The target was an archaeal FeoA-like domain protein, associated with ferrous iron transport: MMPLTIVTEGGECKVRSVRKTKTAPRLREMGFVDTAPLKVLSCNSAGVIVDLNGVRLALCRELASQIMVSC

The starting binder was a nanobody: QVQLQESGGGLVQAGGSLRLSCTYSGQTSRIGRMGWFRQAPGKERETVATIFLDLGIIQYADAVKGRFTISRDNAKDTVYLEMNSLKPEDTAVYYCASSSGYGLRSGNWNWGQGTQVTVSS

Folding the sequences together gives this model.
Amino acid sequence: MMPLTIVTEGGECKVRSVRKTKTAPRLREMGFVDTAPLKVLSCNSAGVIVDLNGVRLALCRELASQIMVSC
Amino acid sequence: QVQLQESGGGLVQAGGSLRLSCTYSGQTSRIGRMGWFRQAPGKERETVATIFLDLGIIQYADAVKGRFTISRDNAKDTVYLEMNSLKPEDTAVYYCASSSGYGLRSGNWNWGQGTQVTVSS
């Protein structure tokens, strides 16, 4: 289980959890929930682009670091 | 209730640029998402780009990725759509919209009146 920010580009993962922060409920509402399929499309210093359940999302690195995945 | 005012539309040549603005007011503390949508003649309204205001998470339609940028200015209660490398296929009425939800699916959107963007070849 690892933070989203260290996944190699092209990585196909499943969401495992989100860190306990005030943003966690909103992240779960968006679909960052256990077993949700997630593919890392881009990862660089500016942020992370993912495909979550077929939807392409761009996240800043701080927020992405709160999302734990298994690949 | 949230009020939306779009501006910035117009006529532009292919390859050109435009910036659309959407100023929001009213019960703005309940806004979860803002977005830009477009409707070309004879087509259904489609998503262009959305932003989750608190999280800063952005979604772009595939057709506009790399050419359009959504952003916000919290001090001015304004969301922008910077459109570059415009194509005739981008011709449409562009709508600003707001929603109280945080889901990825389209929900109850509150729509602006729209602004026409016309891209000539």

Residues are numbered sequentially along each chain, not by an antibody scheme. The target's site comprised helical residues T23, R26, L27, E29, M30 and L63, strand residues L52 and V55 through L59, and N53 in a loop. The nanobody met its hydrophobic part with F52, L55, I57 and Q59 from CDR2 and L104 from CDR3. Binder D54 formed a salt bridge with target R26, and framework D62 formed one with target R56, close to the like charge of binder K65.

All structures and changes in binding here came from computation, not experiment. Each candidate carried substitutions in the binder and was compared with the reference, the best design up to that point.

The first candidate changed L to I at position 55 and I to Y at position 57. The leucine had touched target T23 and L63, and the isoleucine target M30, L57, L59 and L63. Predicted binding came out weaker than for the starting design. No reliable pose emerged. Tyrosine may have been too bulky for that hydrophobic cluster, though the two substitutions were not separated.

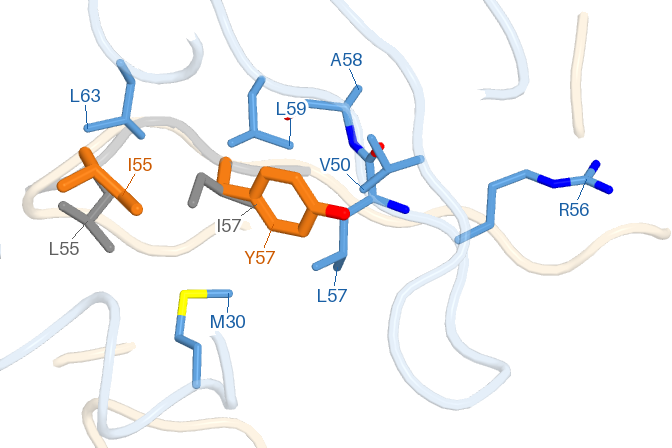
I to Y at 57 and L to I at 55, overlaid on the earlier pose near target M30, L57, L59 and L63, with old side chains gray, new ones orange and target residues blue. In every panel, a dashed line is a polar contact in that particular model; the discussion ignores those that don't recur across predictions.

The next candidate changed only L to V at position 55, beside target T23 and L63. It was predicted to bind about as well as the reference, which was retained. Valine kept T23 and touched R26 instead of L63, suggesting some tolerance for a smaller aliphatic residue.

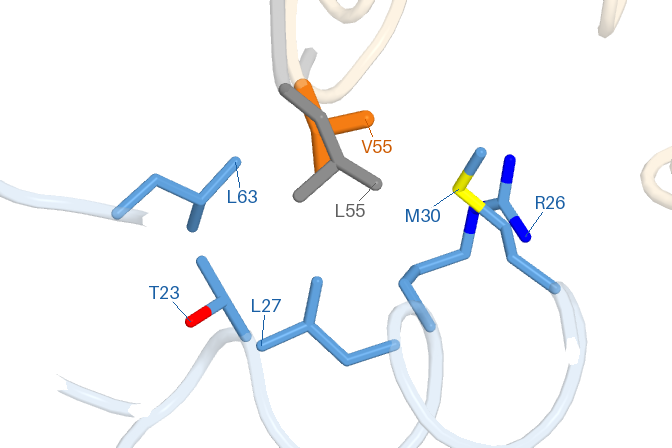
L to V at 55, with target T23, R26, L27, M30 and L63.

Then came F to Y at position 52 with Y to W at position 102. The phenylalanine had rested on target M30, and the tyrosine on target R26 and E29. The pair lowered predicted binding and gave no dependable pose. A hydroxyl beside methionine or a larger ring against the helix could each have been responsible.

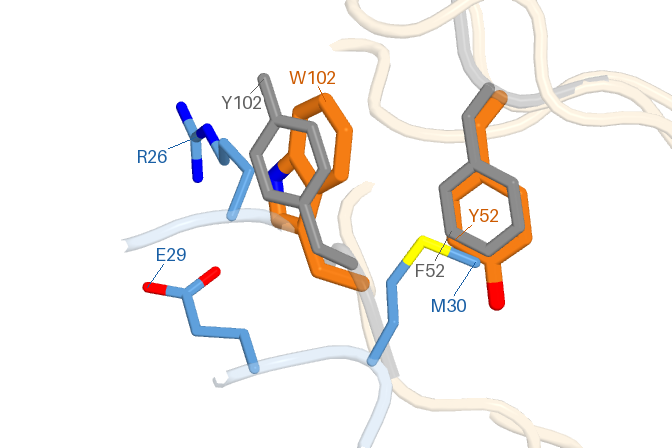
Y to W at 102 and F to Y at 52, with target R26, E29 and M30.

Another candidate combined I to T at position 58 with G to D at position 103 in CDR3. Residue 58 had made a backbone-to-backbone hydrogen bond with target A58, while the glycine only grazed target E29. This candidate outperformed the reference in predicted binding and replaced it. Both contacts persisted, and binder Y102 gained a hydrogen bond to target R26. Aspartate may have helped position its neighbor, but neither substitution was tested alone.

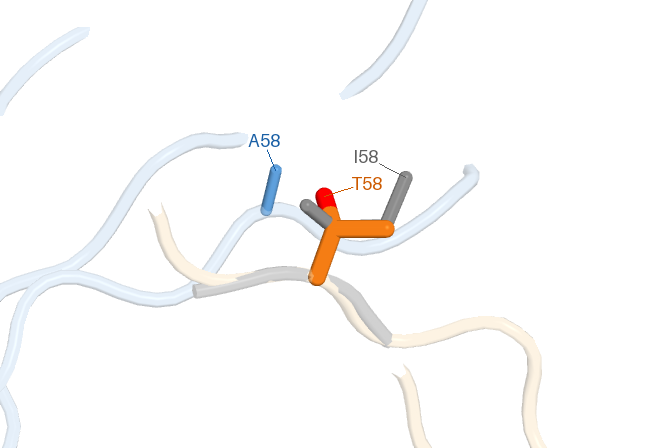
I to T at 58, with target A58.

Next were L to F at position 55 and D to E at position 103. In the new reference, the leucine touched target T23, R26 and L63, and the aspartate brushed target E29. Binding was predicted to be greatly reduced, and no pose could be trusted. The ring may have crowded the helices, or the longer acid may have approached E29's like charge.

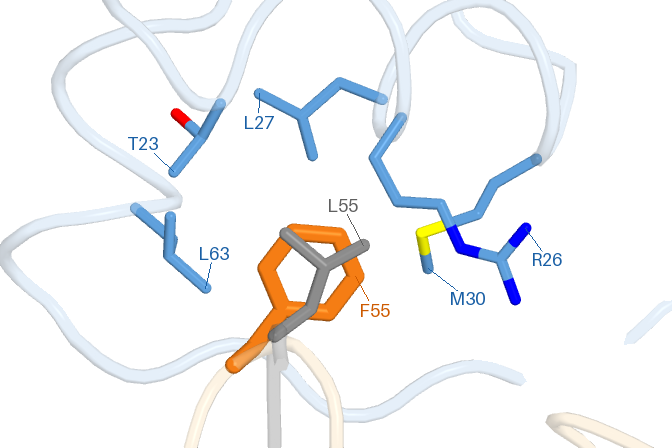
L to F at 55, with target T23, R26, L27, M30 and L63.

Two glycines were then replaced, G to T at position 56 and G to F at position 101. They had made only marginal contact with target A58 and E29, respectively. Modelled binding came out far weaker than for the reference, with no settled pose. Glycine permits tight turns and close approaches, so added bulk at either place might have distorted a loop.

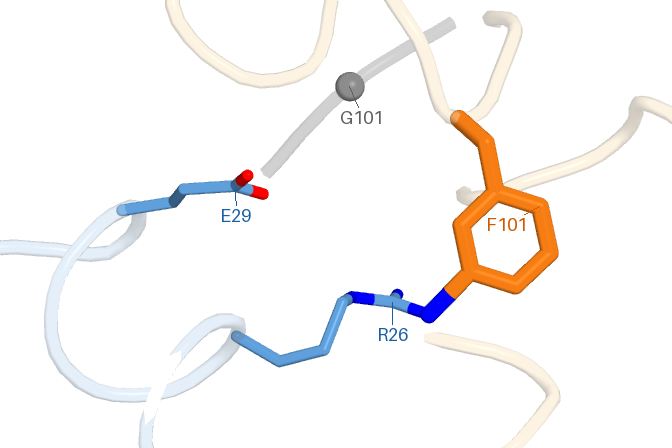
G to F at 101, with target R26 and E29.

A further candidate paired T to E at position 58 with Y to W at position 102. The threonine held the backbone bond to target A58, while the tyrosine lay against target R26 and E29 and hydrogen-bonded to both, to E29 through the backbone. It was a much worse predicted binder and lacked a credible pose. Tryptophan had now appeared in two weaker candidates, which cast suspicion on it without clearing the glutamate.

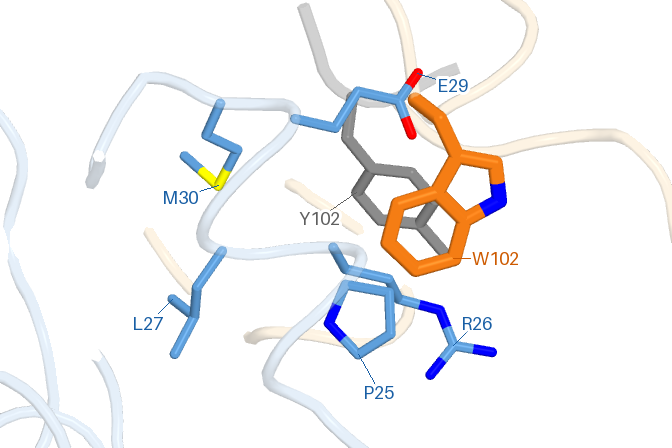
Y to W at 102, overlaid on the earlier pose near target P25, R26, L27, E29 and M30.

Position 101, where glycine skimmed target E29, was then changed alone, G to N. This lowered predicted binding. Asparagine found no lasting contact with the target, so the cost may have lain in the loop's shape.

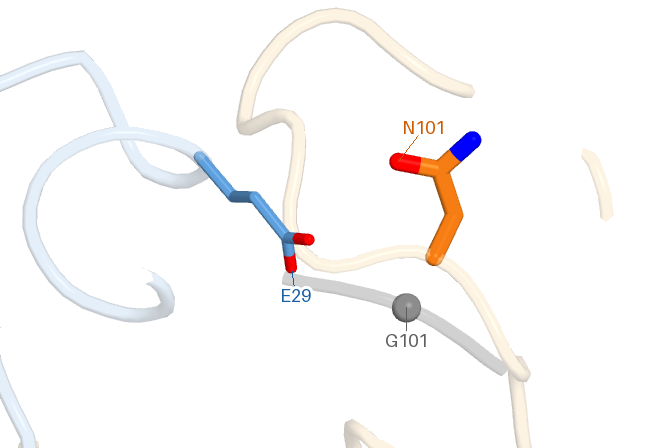
G to N at 101, with target E29.

Another single substitution was F to L at position 52, the ring against target M30. The reference remained by far the better binder in the prediction, and the candidate had no convincing pose. Hydrophobicity alone was evidently insufficient. Aromatic rings pair favorably with methionine sulfur, and leucine could supply neither that interaction nor the same flat surface.

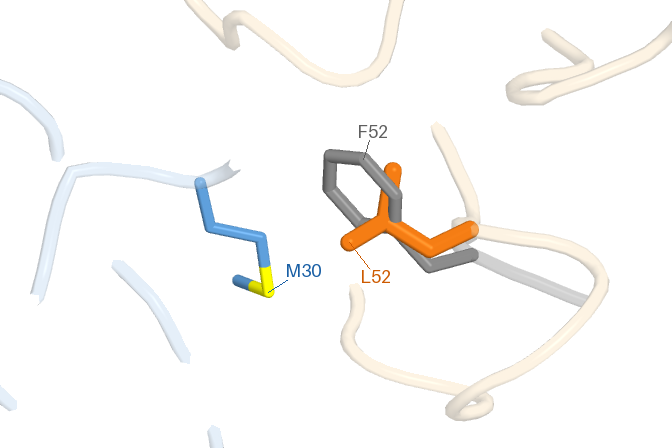
F to L at 52, with target M30.

The following candidate made F to M at position 52 and Y to M at position 102, replacing the rings against target M30 and target R26 and E29. Predicted binding was sharply reduced, and the pose was uncertain. Flexible chains probably substituted poorly for rigid rings, although the change at 52 might have sufficed alone.

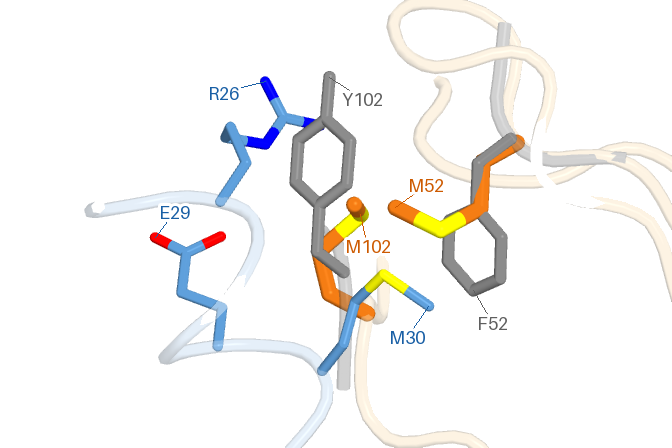
Y to M at 102 and F to M at 52, with target R26, E29 and M30.

Farther along CDR3 came R to Y at position 105 and G to T at position 107. Neither original residue had touched the target consistently. Predicted binding came out stronger, and this became the reference. Tyrosine lay against target V55 and hydrogen-bonded to the backbone of target N53, while threonine stayed clear. The added contact made tyrosine the likelier contributor, though an effect of threonine on the loop remained possible.

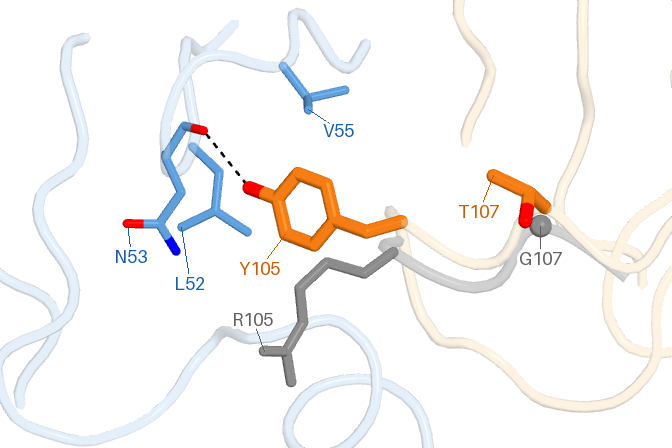
R to Y at 105 and G to T at 107, with target L52, N53 and V55.

The glycine at the edge of target E29 was changed next, G to S at position 101. This candidate was a better predicted binder and was carried forward. Serine made no persistent target contact, so contacts did not explain the gain. Perhaps it steadied the loop while fitting where asparagine and phenylalanine could not.

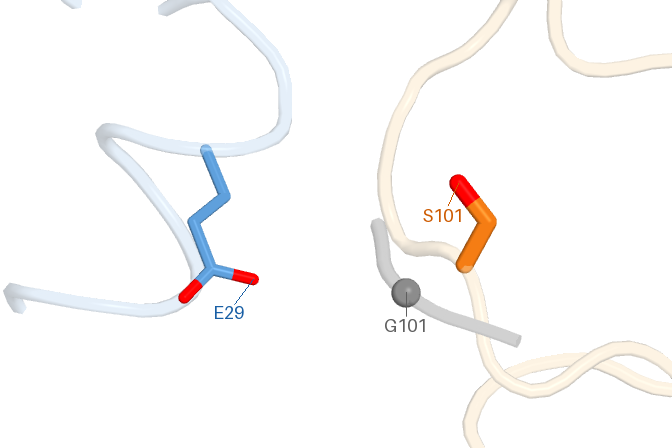
G to S at 101, with target E29.

Then came T to L at position 58 and Y to F at position 105. The threonine had bonded through its backbone to target A58, and the tyrosine had engaged target N53 and V55. The pair raised predicted binding and was kept. The bond to A58 survived, phenylalanine nestled against N53 and V55, and binder Y102's hydrogen bond to target R26, which had evidently lapsed, reappeared. The hydroxyl at 105 therefore seemed dispensable, though credit could not be divided.

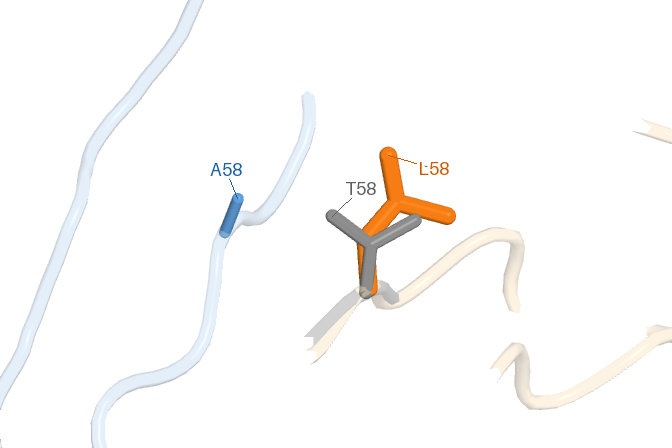
T to L at 58, with target A58.

The next candidate combined L to M at position 58, on the backbone bond to target A58, with D to T at position 103, just reaching target E29. The reference was predicted to be much the better binder. Both direct contacts remained, but binder Y102 lost its hydrogen bond to target R26. This fitted an indirect role for the aspartate, without excluding a cost from methionine.

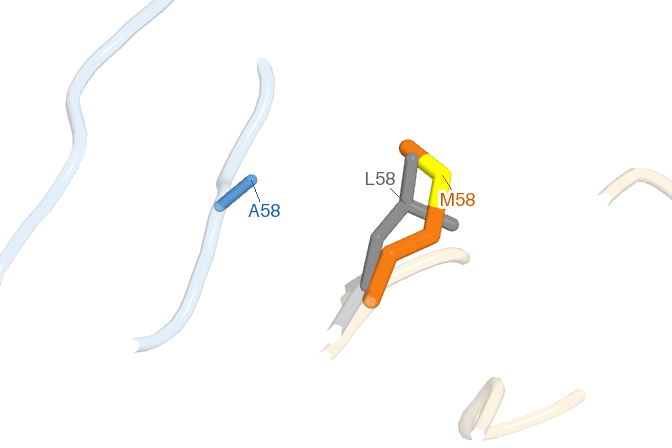
L to M at 58, with target A58.

Another made D to H at position 103 and F to W at position 105, where the old residues had grazed target E29 and contacted target N53 and V55, respectively. Predicted binding was reduced. Histidine pressed against E29 and hydrogen-bonded to its backbone, but tryptophan touched only V55, and binder Y102 again lost its bond to target R26. The new contact apparently did not repay those losses.

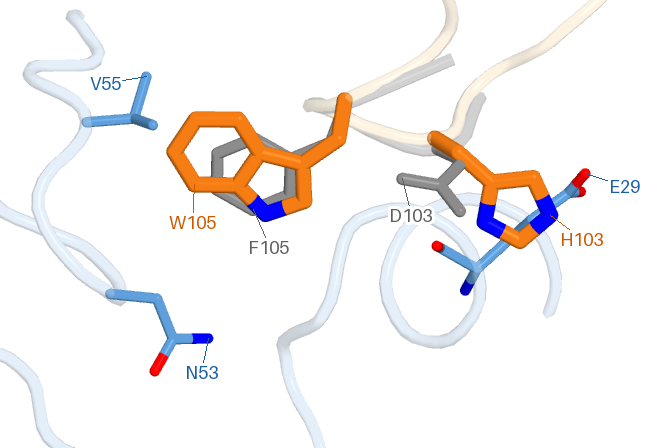
F to W at 105 and D to H at 103, with target E29, N53 and V55.

A further candidate joined F to Y at position 52, against target M30, with L to D at position 104, whose leucine had sat among target M30, V55 and L57. Computed binding came out far weaker, without a reliable pose. Burying a charge among hydrophobic side chains was probably costly, although tyrosine at 52 had also appeared in an earlier weaker candidate.

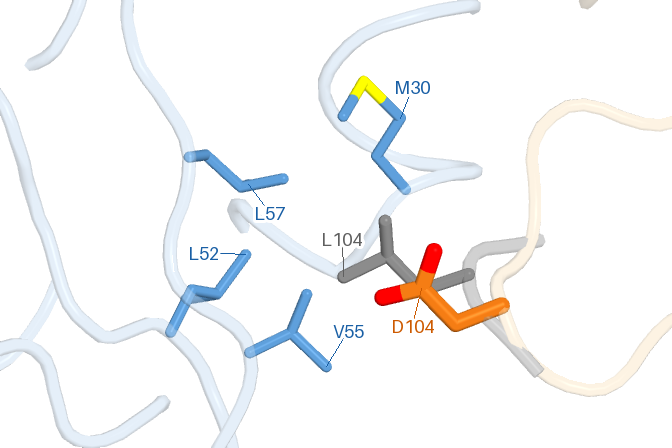
L to D at 104, overlaid on the earlier pose near target M30, L52, V55 and L57.

The best design overall thus carried L58, S101, D103, F105 and T107. It had a confidently modelled interface and was predicted to bind far better than the start: QVQLQESGGGLVQAGGSLRLSCTYSGQTSRIGRMGWFRQAPGKERETVATIFLDLGILQYADAVKGRFTISRDNAKDTVYLEMNSLKPEDTAVYYCASSSSYDLFSTNWNWGQGTQVTVSS

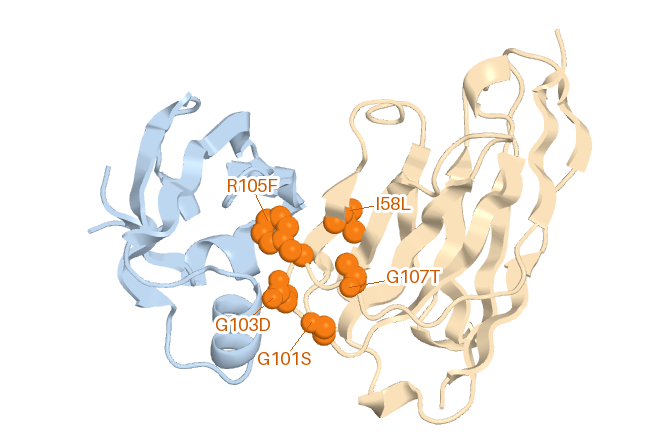
The final complex, with the target pale blue, the binder pale orange and side chains differing from the start as orange spheres.

For this target, the predictions favored a hydrophobic core of binder F52, I57 and L104 around target M30 and L57, with a modest aliphatic residue at 55 and a phenyl ring at 105 against target N53 and V55. They favored binder Y102 hydrogen-bonding to target R26, with small serine at 101 and aspartate at 103 as likely indirect supports. Binder residue 58, leucine in the best design, paired its backbone with target A58, and binder D62 kept its salt bridge with target R56.

The clearest things to avoid were leucine at 52 and asparagine at 101. On evidence from paired substitutions only, the predictions also disfavored other replacements of F52, Y102 or D103, aromatic bulk at 55, 57 or 101, and a charge at 104.